The target was an anti-sigma factor antagonist from a Bacteroidales bacterium.

Target sequence: MISINKRDRIDIISINSDRIDALTAENLKNEIARVLNKTHPMVILNLEGVYYIDSTGFGCLLTAYKTARDNYGVLKFACSETKVSESFHILNLNTVFEIFENLEDCIRSFSI

Starting nanobody, numbered sequentially along the chain: EVQLVESGGGLVQAGGSLRLSCVASGITSSDDLMAWYRQPPGNERDWVATIIMDWTPYADSVKGRFTVSRDNAKNTLYLQMNSLEPEDTATYYCWDFEGFIWGQGTLVTVSS

Predicted structure:
């Protein structure tokens, strides 16, 4: 369900689906949790190509965010899709999550 | 199709309390994402609060005075407003993620 690429200490998770919904969210949540289950995880969830996220899908993202924080790590999001990005803004989640317009900007944000 | 109806607005004295309701018709999930906004007369619509799962962030201007709750059996989102101030005068709107829509609004007027 996911693809993982490493860039230095950053795990970059890509979603092998154009949707995160009730049908896929539980499995996706478990796969992401395995990546986050370590000390000081540094993870990007790359949502490029994901055009639809339902309520259960957003719950999955929130769970992942909390898990990263609980493990003293960092989870950031790369999201370029307009409707998904608009939902982040209307829910005011852009003040909670670190969201970047593209993967390159998100990777650069980890620089000292 | 999801439809939203806000109610419970009215005239209240400063220091008073009011409870707003937002009834969502149409079948929605129990994990649905919703938000409260308000639009003061002649001003832009301001974010008030969001509910996502068990997490409810609030705008700083209403923290400690306003409480969001949900009754899933009635598909109803509530906004309990305490210690009301004249600056809380606005039309209050709910927004629903599944329907991607706003309600019609309910007017709250707080007199001094």
């Amino acid at each position: 369900m996911i693809s993982i690429n490493k860039r230095d200490r950053i795990d970059i998770i890509s979603i092998n689906s154009d949707r995160i919904d009730a049908l896929t969210a539980e499995n996706l949540k478990n796969e992401i949790a395995r990546v986050l289950n370590k000390t000081h995880p540094m993870v990007i969830l790359n949502l490029e190509g994901v055009y639809y996220i339902d309520s259960t899908g957003f719950g999955c993202l929130l769970t992942a965010y909390k898990t990263a924080r609980d493990n003293y790590g960092v989870l950031k999001f790369a999201c370029s899709e307009t409707k998904v990005s608009e939902s982040f803004h209307i829910l005011n989640l852009n003040t909670v999550f670190e969201i970047f317009e593209n993967l390159e900007d998100c990777i650069r944000s980890f620089s000292i | 199709e999801v439809q939203l109806v806000e109610s419970g607005g009215g005239l209240v004295q400063a220091g008073g309390s009011l409870r707003l309701s937002c009834v969502a018709s149409g079948i929605t999930s129990s994990d649905d994402l919703m938000a409260w906004y308000r639009q003061p007369p002649g001003n832009e619509r301001d974010w008030v609060a969001t509910i996502i799962m068990d997490w409810t962030p609030y705008a700083d201007s209403v923290k400690g005075r306003f409480t969001v709750s949900r009754d899933n059996a009635k598909n109803t989102l509530y906004l309990q407003m305490n210690s009301l101030e004249p600056e809380d005068t606005a039309t209050y709107y709910c927004w629903d993620f599944e329907g991607f829509i706003w309600g019609q609004g309910t007017l709250v007027t707080v007199s001094s």

All structures and binding effects described here were computed estimates that would need experimental confirmation.

The first mutant combined Asp32Met and Leu33Tyr in the binder's CDR1. Asp32 had only grazed target Ser55, while Leu33 had packed against target Ser55, Phe58 and Leu91. Predicted binding was greatly diminished, and the starting sequence remained the working design. No reliable pose emerged. Tyrosine may have been too bulky for the leucine's place, although the substitutions were not tested separately.

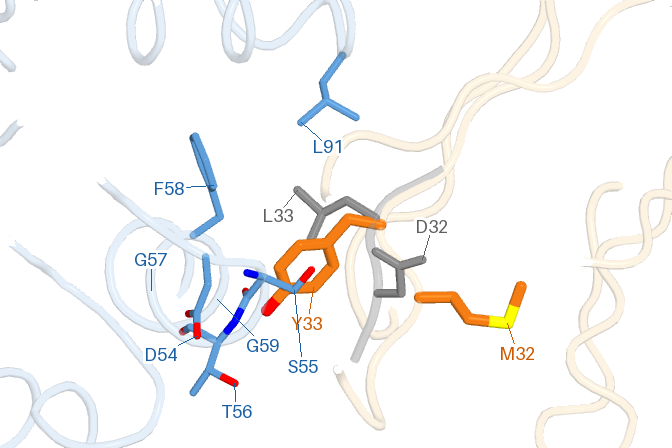
Asp32Met and Leu33Tyr overlaid on the earlier pose near target Ser55, Phe58 and Leu91, with old side chains gray, new ones orange and target residues blue. Throughout, dashed lines are the polar contacts of just the one model drawn; a bond that most other predictions lack is treated as absent in the text.

In CDR2, Met53Gly and Trp55Phe replaced a methionine resting on target Gly59 and a tryptophan covering target Leu62, Leu93 and Val96. This variant was predicted to associate less readily than the working design and was set aside. Its placement was uncertain, but both substitutions removed nonpolar surface, which plausibly weakened packing against the target's helices.

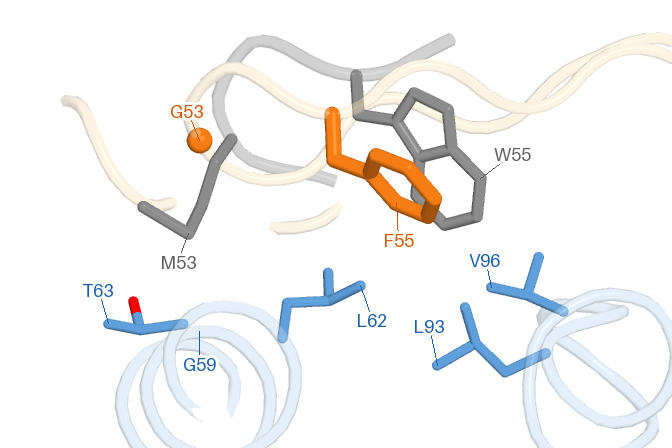
Met53Gly and Trp55Phe beside target Gly59, Leu62, Leu93 and Val96.

Asp32Thr was paired with Asp54Lys, which reversed the charge of a CDR2 residue that had formed a salt bridge with target Lys66. With these substitutions, predicted binding was comparable, and the working design stood. Thr32 brushed target Ser55 as the aspartate had, and Lys54 found no steady partner. Elsewhere, binder Tyr37 and Trp102 gained packing on target Ile90, and binder Phe97 on target Tyr52. The salt bridge therefore seemed dispensable, or its loss was offset.

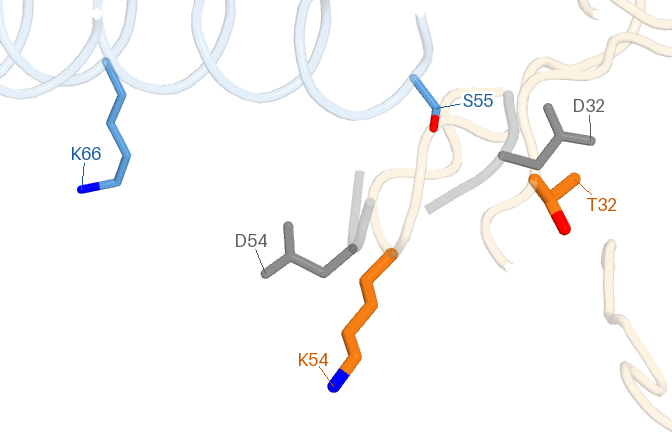
Asp32Thr and Asp54Lys with target Ser55 and Lys66.

The next mutant carried Met34Leu and Trp55Glu. Met34, in CDR1, had made only marginal contact with target Leu91, whereas Trp55 lay across the target's Leu62, Leu93 and Val96. Modelled binding was sharply diminished, and the pair was discarded. No dependable pose was found. Glutamate was the likelier cause, because burying a charge against aliphatic side chains costs hydration without supplying a polar partner.

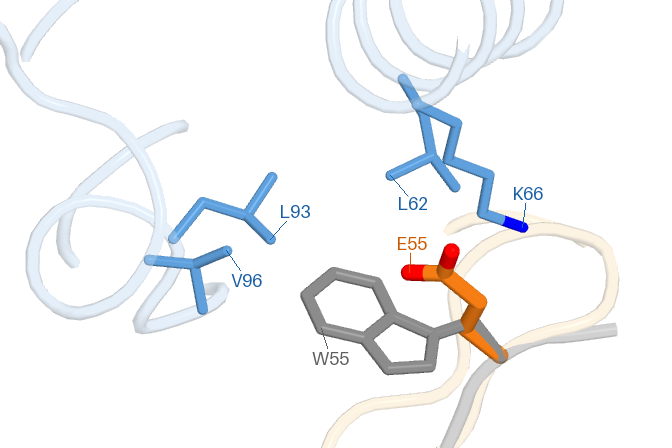
Trp55Glu overlaid on the earlier pose near target Leu62, Lys66, Leu93 and Val96.

Leu33Tyr was then combined with Trp95His in CDR3. Both original residues had packed on target Leu91, and Trp95 also on target Ile90. The variant was expected to associate far less readily than the working design and was dropped. Its pose could not be established. Crowding by tyrosine and poorer coverage of a nonpolar surface by the smaller, more polar histidine were both possible explanations.

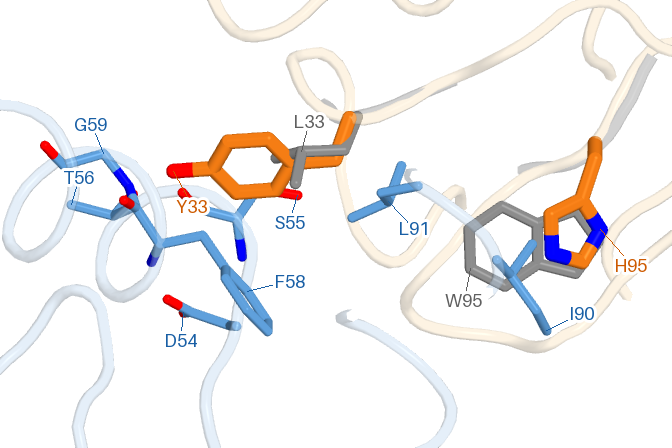
Leu33Tyr and Trp95His overlaid on the earlier pose near target Phe58, Ile90 and Leu91.

Ile52Phe and Asp54Asn altered CDR2, where Ile52 had packed on target Phe58 and Leu62 and Asp54 had paired with target Lys66. With both made, binding was predicted to be much poorer, so neither was kept. The complex had no trustworthy pose. Since the salt bridge had already been lost once at little apparent cost, suspicion fell on fitting a rigid aromatic ring into the isoleucine's space.

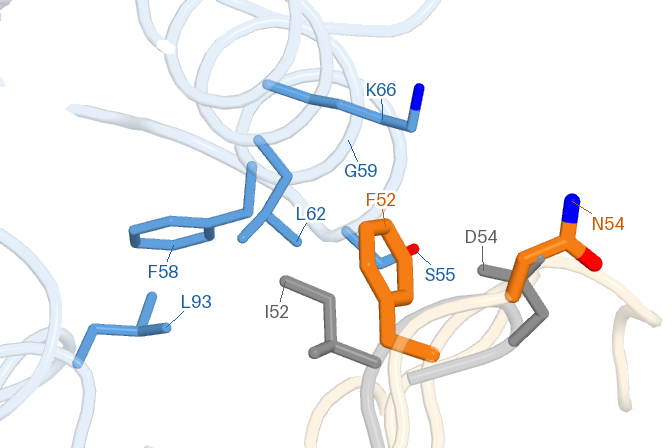
Ile52Phe and Asp54Asn near target Phe58, Leu62 and Lys66.

Another mutant joined Leu33Tyr to Phe100Val, shrinking a CDR3 residue that had lain against target Glu86 and Ile90. Predicted binding was greatly diminished, again without a reliable pose, and the working design was unchanged. Tyr33 had now fared badly with three different partners, which suggested that it was too large and left the effect of Val100 unknown.

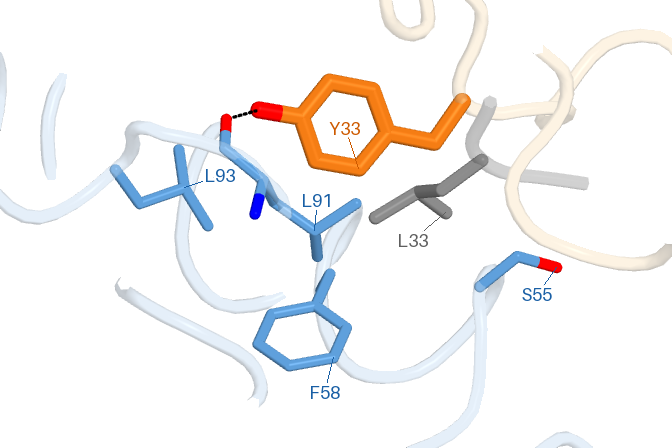
Leu33Tyr near target Ser55, Phe58, Leu91 and Leu93.

Leu33Ala and Met53Leu came next, shortening the side chains that had met target Ser55, Phe58 and Leu91 and target Gly59, respectively. This variant was predicted to associate more readily and became the working design. Ala33 still packed on target Leu91, and its backbone hydrogen-bonded to target Ser55, while Leu53 only skimmed target Gly59. Binder Tyr37 and Trp102 gained packing on target Ile90, and binder Phe97 on target Tyr52. A smaller residue 33 may have let CDR1 approach more closely, though Leu53 could also have contributed.

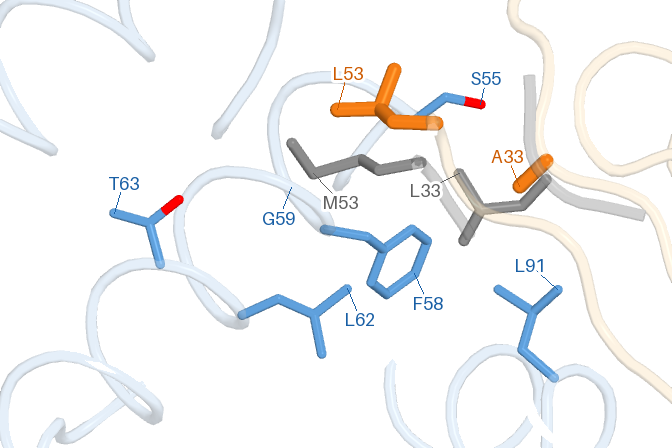
Leu33Ala and Met53Leu near target Ser55, Phe58, Gly59 and Leu91.

Thr50Met and Trp55Ile were made together in CDR2. Thr50 had packed on target Leu91 and hydrogen-bonded to its backbone, and Trp55 had covered the neighboring nonpolar patch. With these changes, modelled binding was much poorer, and they were not retained. No clear pose resulted. Methionine lacked the threonine's hydroxyl and isoleucine the tryptophan's broad face, so either loss could have mattered.

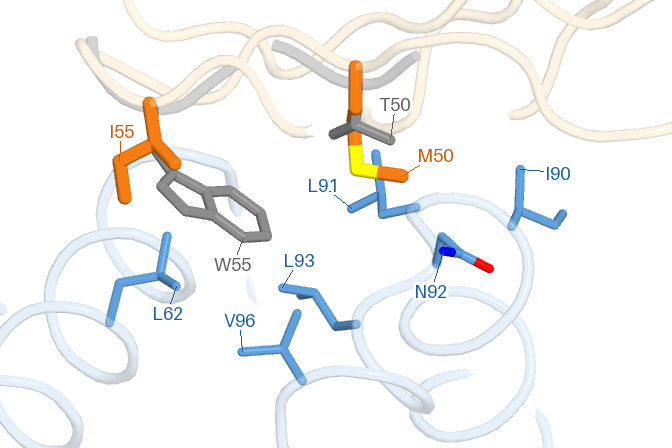
Thr50Met and Trp55Ile overlaid on the earlier pose near target Leu62, Leu91, Leu93 and Val96.

The following mutant carried Asp31Gly in CDR1 and Phe97Trp in CDR3. Asp31 had scarcely reached target Ser55, while Phe97 had packed on the target's Tyr52, Ile53 and Asp54 loop and its helical Phe58 and Ser87. Predicted binding was enhanced, and both substitutions entered the working design. The Gly31 backbone hydrogen-bonded to target Ser55. Trp97 exchanged contact with target Asp54 for target Lys83 and hydrogen-bonded to the backbone of target Ile53. Either new polar contact might have explained the gain.

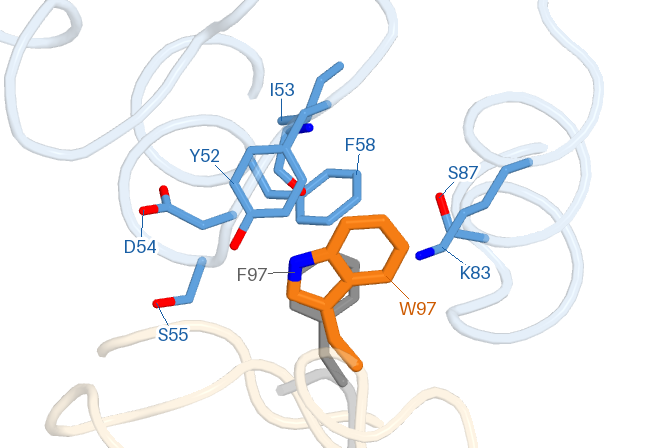
Phe97Trp among target Tyr52, Ile53, Phe58, Lys83 and Ser87.

Ile52Leu alone changed a binder residue that now packed on target Phe58, Leu62 and Leu93. The variant was expected to associate less readily, so isoleucine stayed. Leu52 kept target Phe58 and Leu62 but touched Ser55 in place of Leu93. Because these isomers are similar in size and hydrophobicity, the position of the branch probably determined the fit.

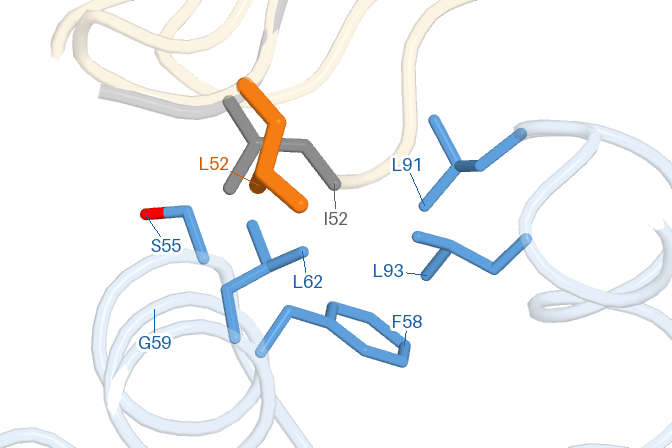
Ile52Leu near target Ser55, Phe58, Leu62 and Leu93.

Gly31Arg and Ile52Asn replaced the glycine whose backbone bonded to target Ser55 and that same packed isoleucine. With this pair, predicted binding was far poorer, and the working design was retained. The mutant could not be placed with confidence. An amide probably suited the nonpolar surface around target Phe58 badly, and the long arginine may have obstructed CDR1 as well.

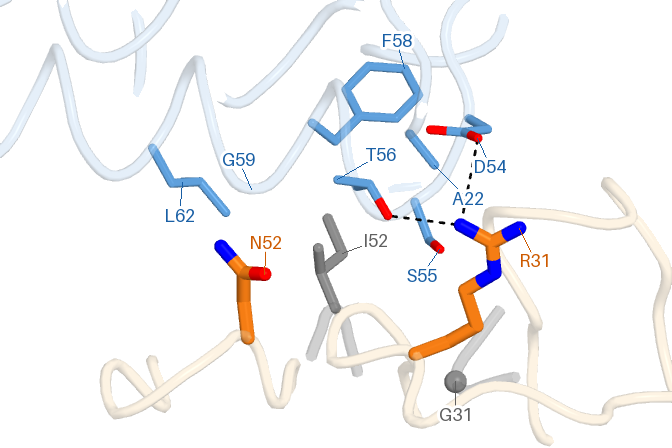
Gly31Arg and Ile52Asn near target Ser55, Phe58 and Leu62.

The mutant Trp97Asn exchanged a large ring for a small amide. The tryptophan had packed on target Tyr52, Ile53, Phe58, Lys83 and Ser87 and bonded to the Ile53 backbone. Predicted binding was greatly enhanced, making this the working design. Asn97 gave up the packing, kept the bond to target Ile53 and added one to target Ser87. Binder Asp32 now packed on target Asp54 and hydrogen-bonded to target Tyr52 and the Ser55 backbone. This part of the target apparently favored compact hydrogen bonding over bulk.

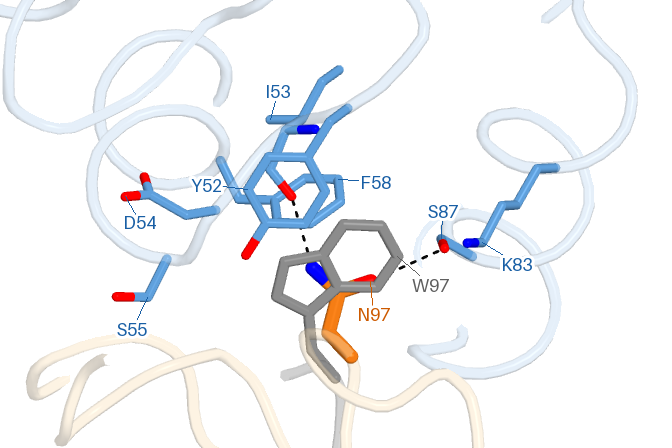
Trp97Asn among target Tyr52, Ile53, Asp54 and Ser87.

Gly31Asn and Leu53Gly both concerned target Ser55, to which Gly31 had bonded and on which Leu53 now packed. This variant was predicted to associate about as readily as the working design and was not adopted. Both new residues hydrogen-bonded to target Ser55 through their backbones, which may explain why the side chains mattered little. The tolerance of Gly53 here also pointed tentatively to Trp55Phe as the cause of the earlier loss with Met53Gly.

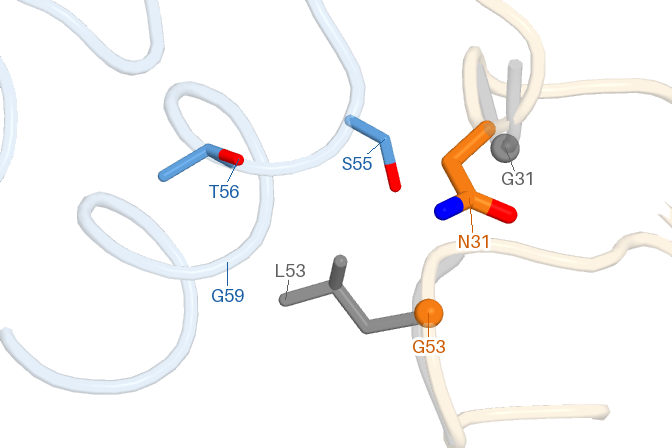
Gly31Asn and Leu53Gly near target Ser55, Thr56 and Gly59.

Trp55Met was made alone, at the binder position spanning target Leu62, Leu93 and Val96. With methionine there, binding was predicted to be poorer, and tryptophan was kept. Met55 reached only target Leu62. Hydrophobicity alone thus seemed insufficient, and the breadth of the indole ring was probably needed, in keeping with every earlier mutant at this position.

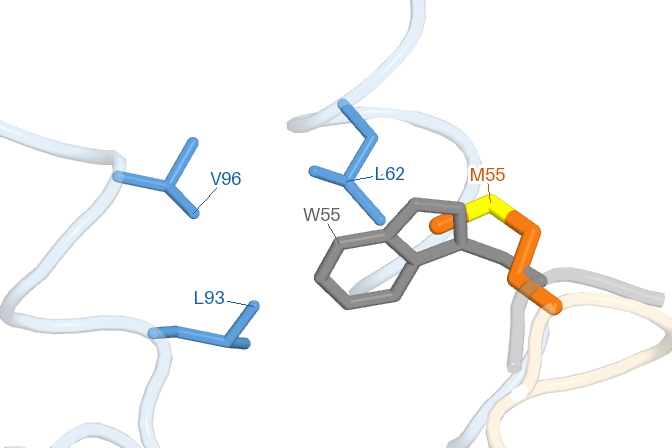
Trp55Met beside target Leu62, Leu93 and Val96.

A further mutant combined Leu53Phe with Asn97Ser. Leu53 had rested on target Ser55, and Asn97 had linked the target's Ile53 backbone and Ser87. Modelled binding was diminished, and the working design stood. Phe53 extended its packing to target Thr56, but Ser97 only grazed target Tyr52 and Ile53, and binder Asp32 lost its contacts with target Tyr52 and Asp54. Serine was probably too short to bridge loop and helix, although a cost from Phe53 could not be excluded.

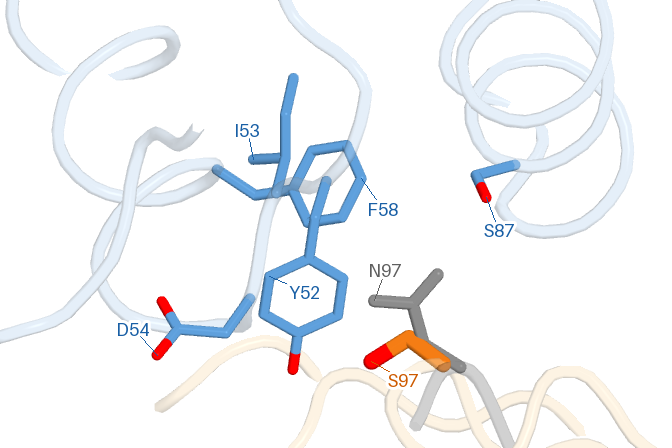
Asn97Ser near target Tyr52, Ile53, Asp54 and Ser87.

Asp32Leu removed the binder carboxylate from among target Tyr52, Asp54 and Ser55. The variant was expected to associate about as readily as the working design, which was left unchanged. Leu32 merely brushed target Ser55, binder Gly31 lost its bond to that serine, and binder Ala33 lost its packing on target Phe58 and Leu91. The contacts did not explain this tolerance, which cautioned against crediting Asp32 with the gain from Trp97Asn.

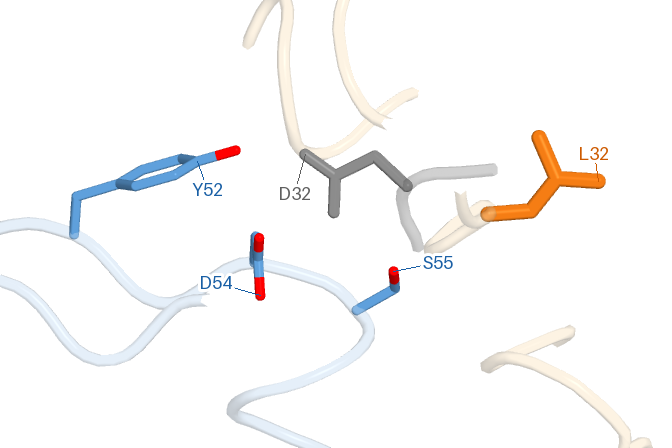
Asp32Leu near target Tyr52, Asp54 and Ser55.

The best design overall was therefore the one reached with Trp97Asn. It differed from the start by Asp31Gly, Leu33Ala, Met53Leu and Phe97Asn, had a confidently modelled interface and was predicted to bind far better.

Final sequence: EVQLVESGGGLVQAGGSLRLSCVASGITSSGDAMAWYRQPPGNERDWVATIILDWTPYADSVKGRFTVSRDNAKNTLYLQMNSLEPEDTATYYCWDNEGFIWGQGTLVTVSS

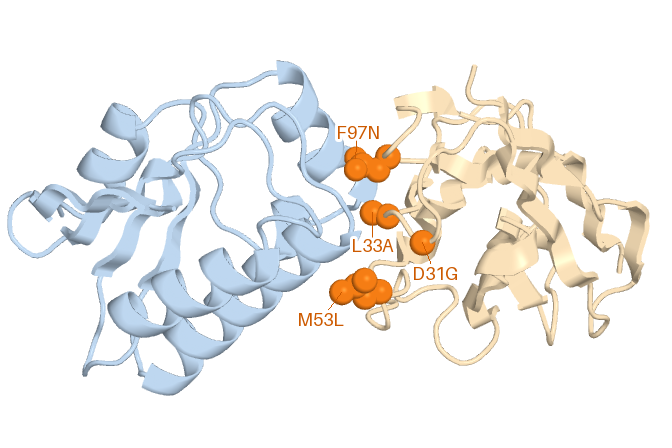
The final complex, with the target pale blue, the binder pale orange and side chains that differ from the start as orange spheres.

The predictions favored a binder that covered the target's nonpolar helical surface with closely fitted side chains: Trp55 across target Leu62, Leu93 and Val96, and β-branched Ile52 against target Phe58, Leu62 and Leu93. Binder Tyr37, Trp47, Thr50, Trp95 and Trp102 surrounded the target's Ile90 to Asn92 segment, with Tyr37 and Thr50 bonding to its backbone, and binder Phe100 lay on target Lys83 and Glu86, though none of these was tested alone. Toward the target's Tyr52 to Ser55 stretch, compact residues were favored, namely alanine at binder position 33 and, most clearly, asparagine at 97 to join target Ile53 and Ser87. Binder positions 31, 32, 53 and 54 tolerated some variation. The predictions argued against tyrosine at 33, reshaped or polar side chains at 52, smaller or charged ones at 55, and either a bulky ring or, less certainly, a short serine at 97.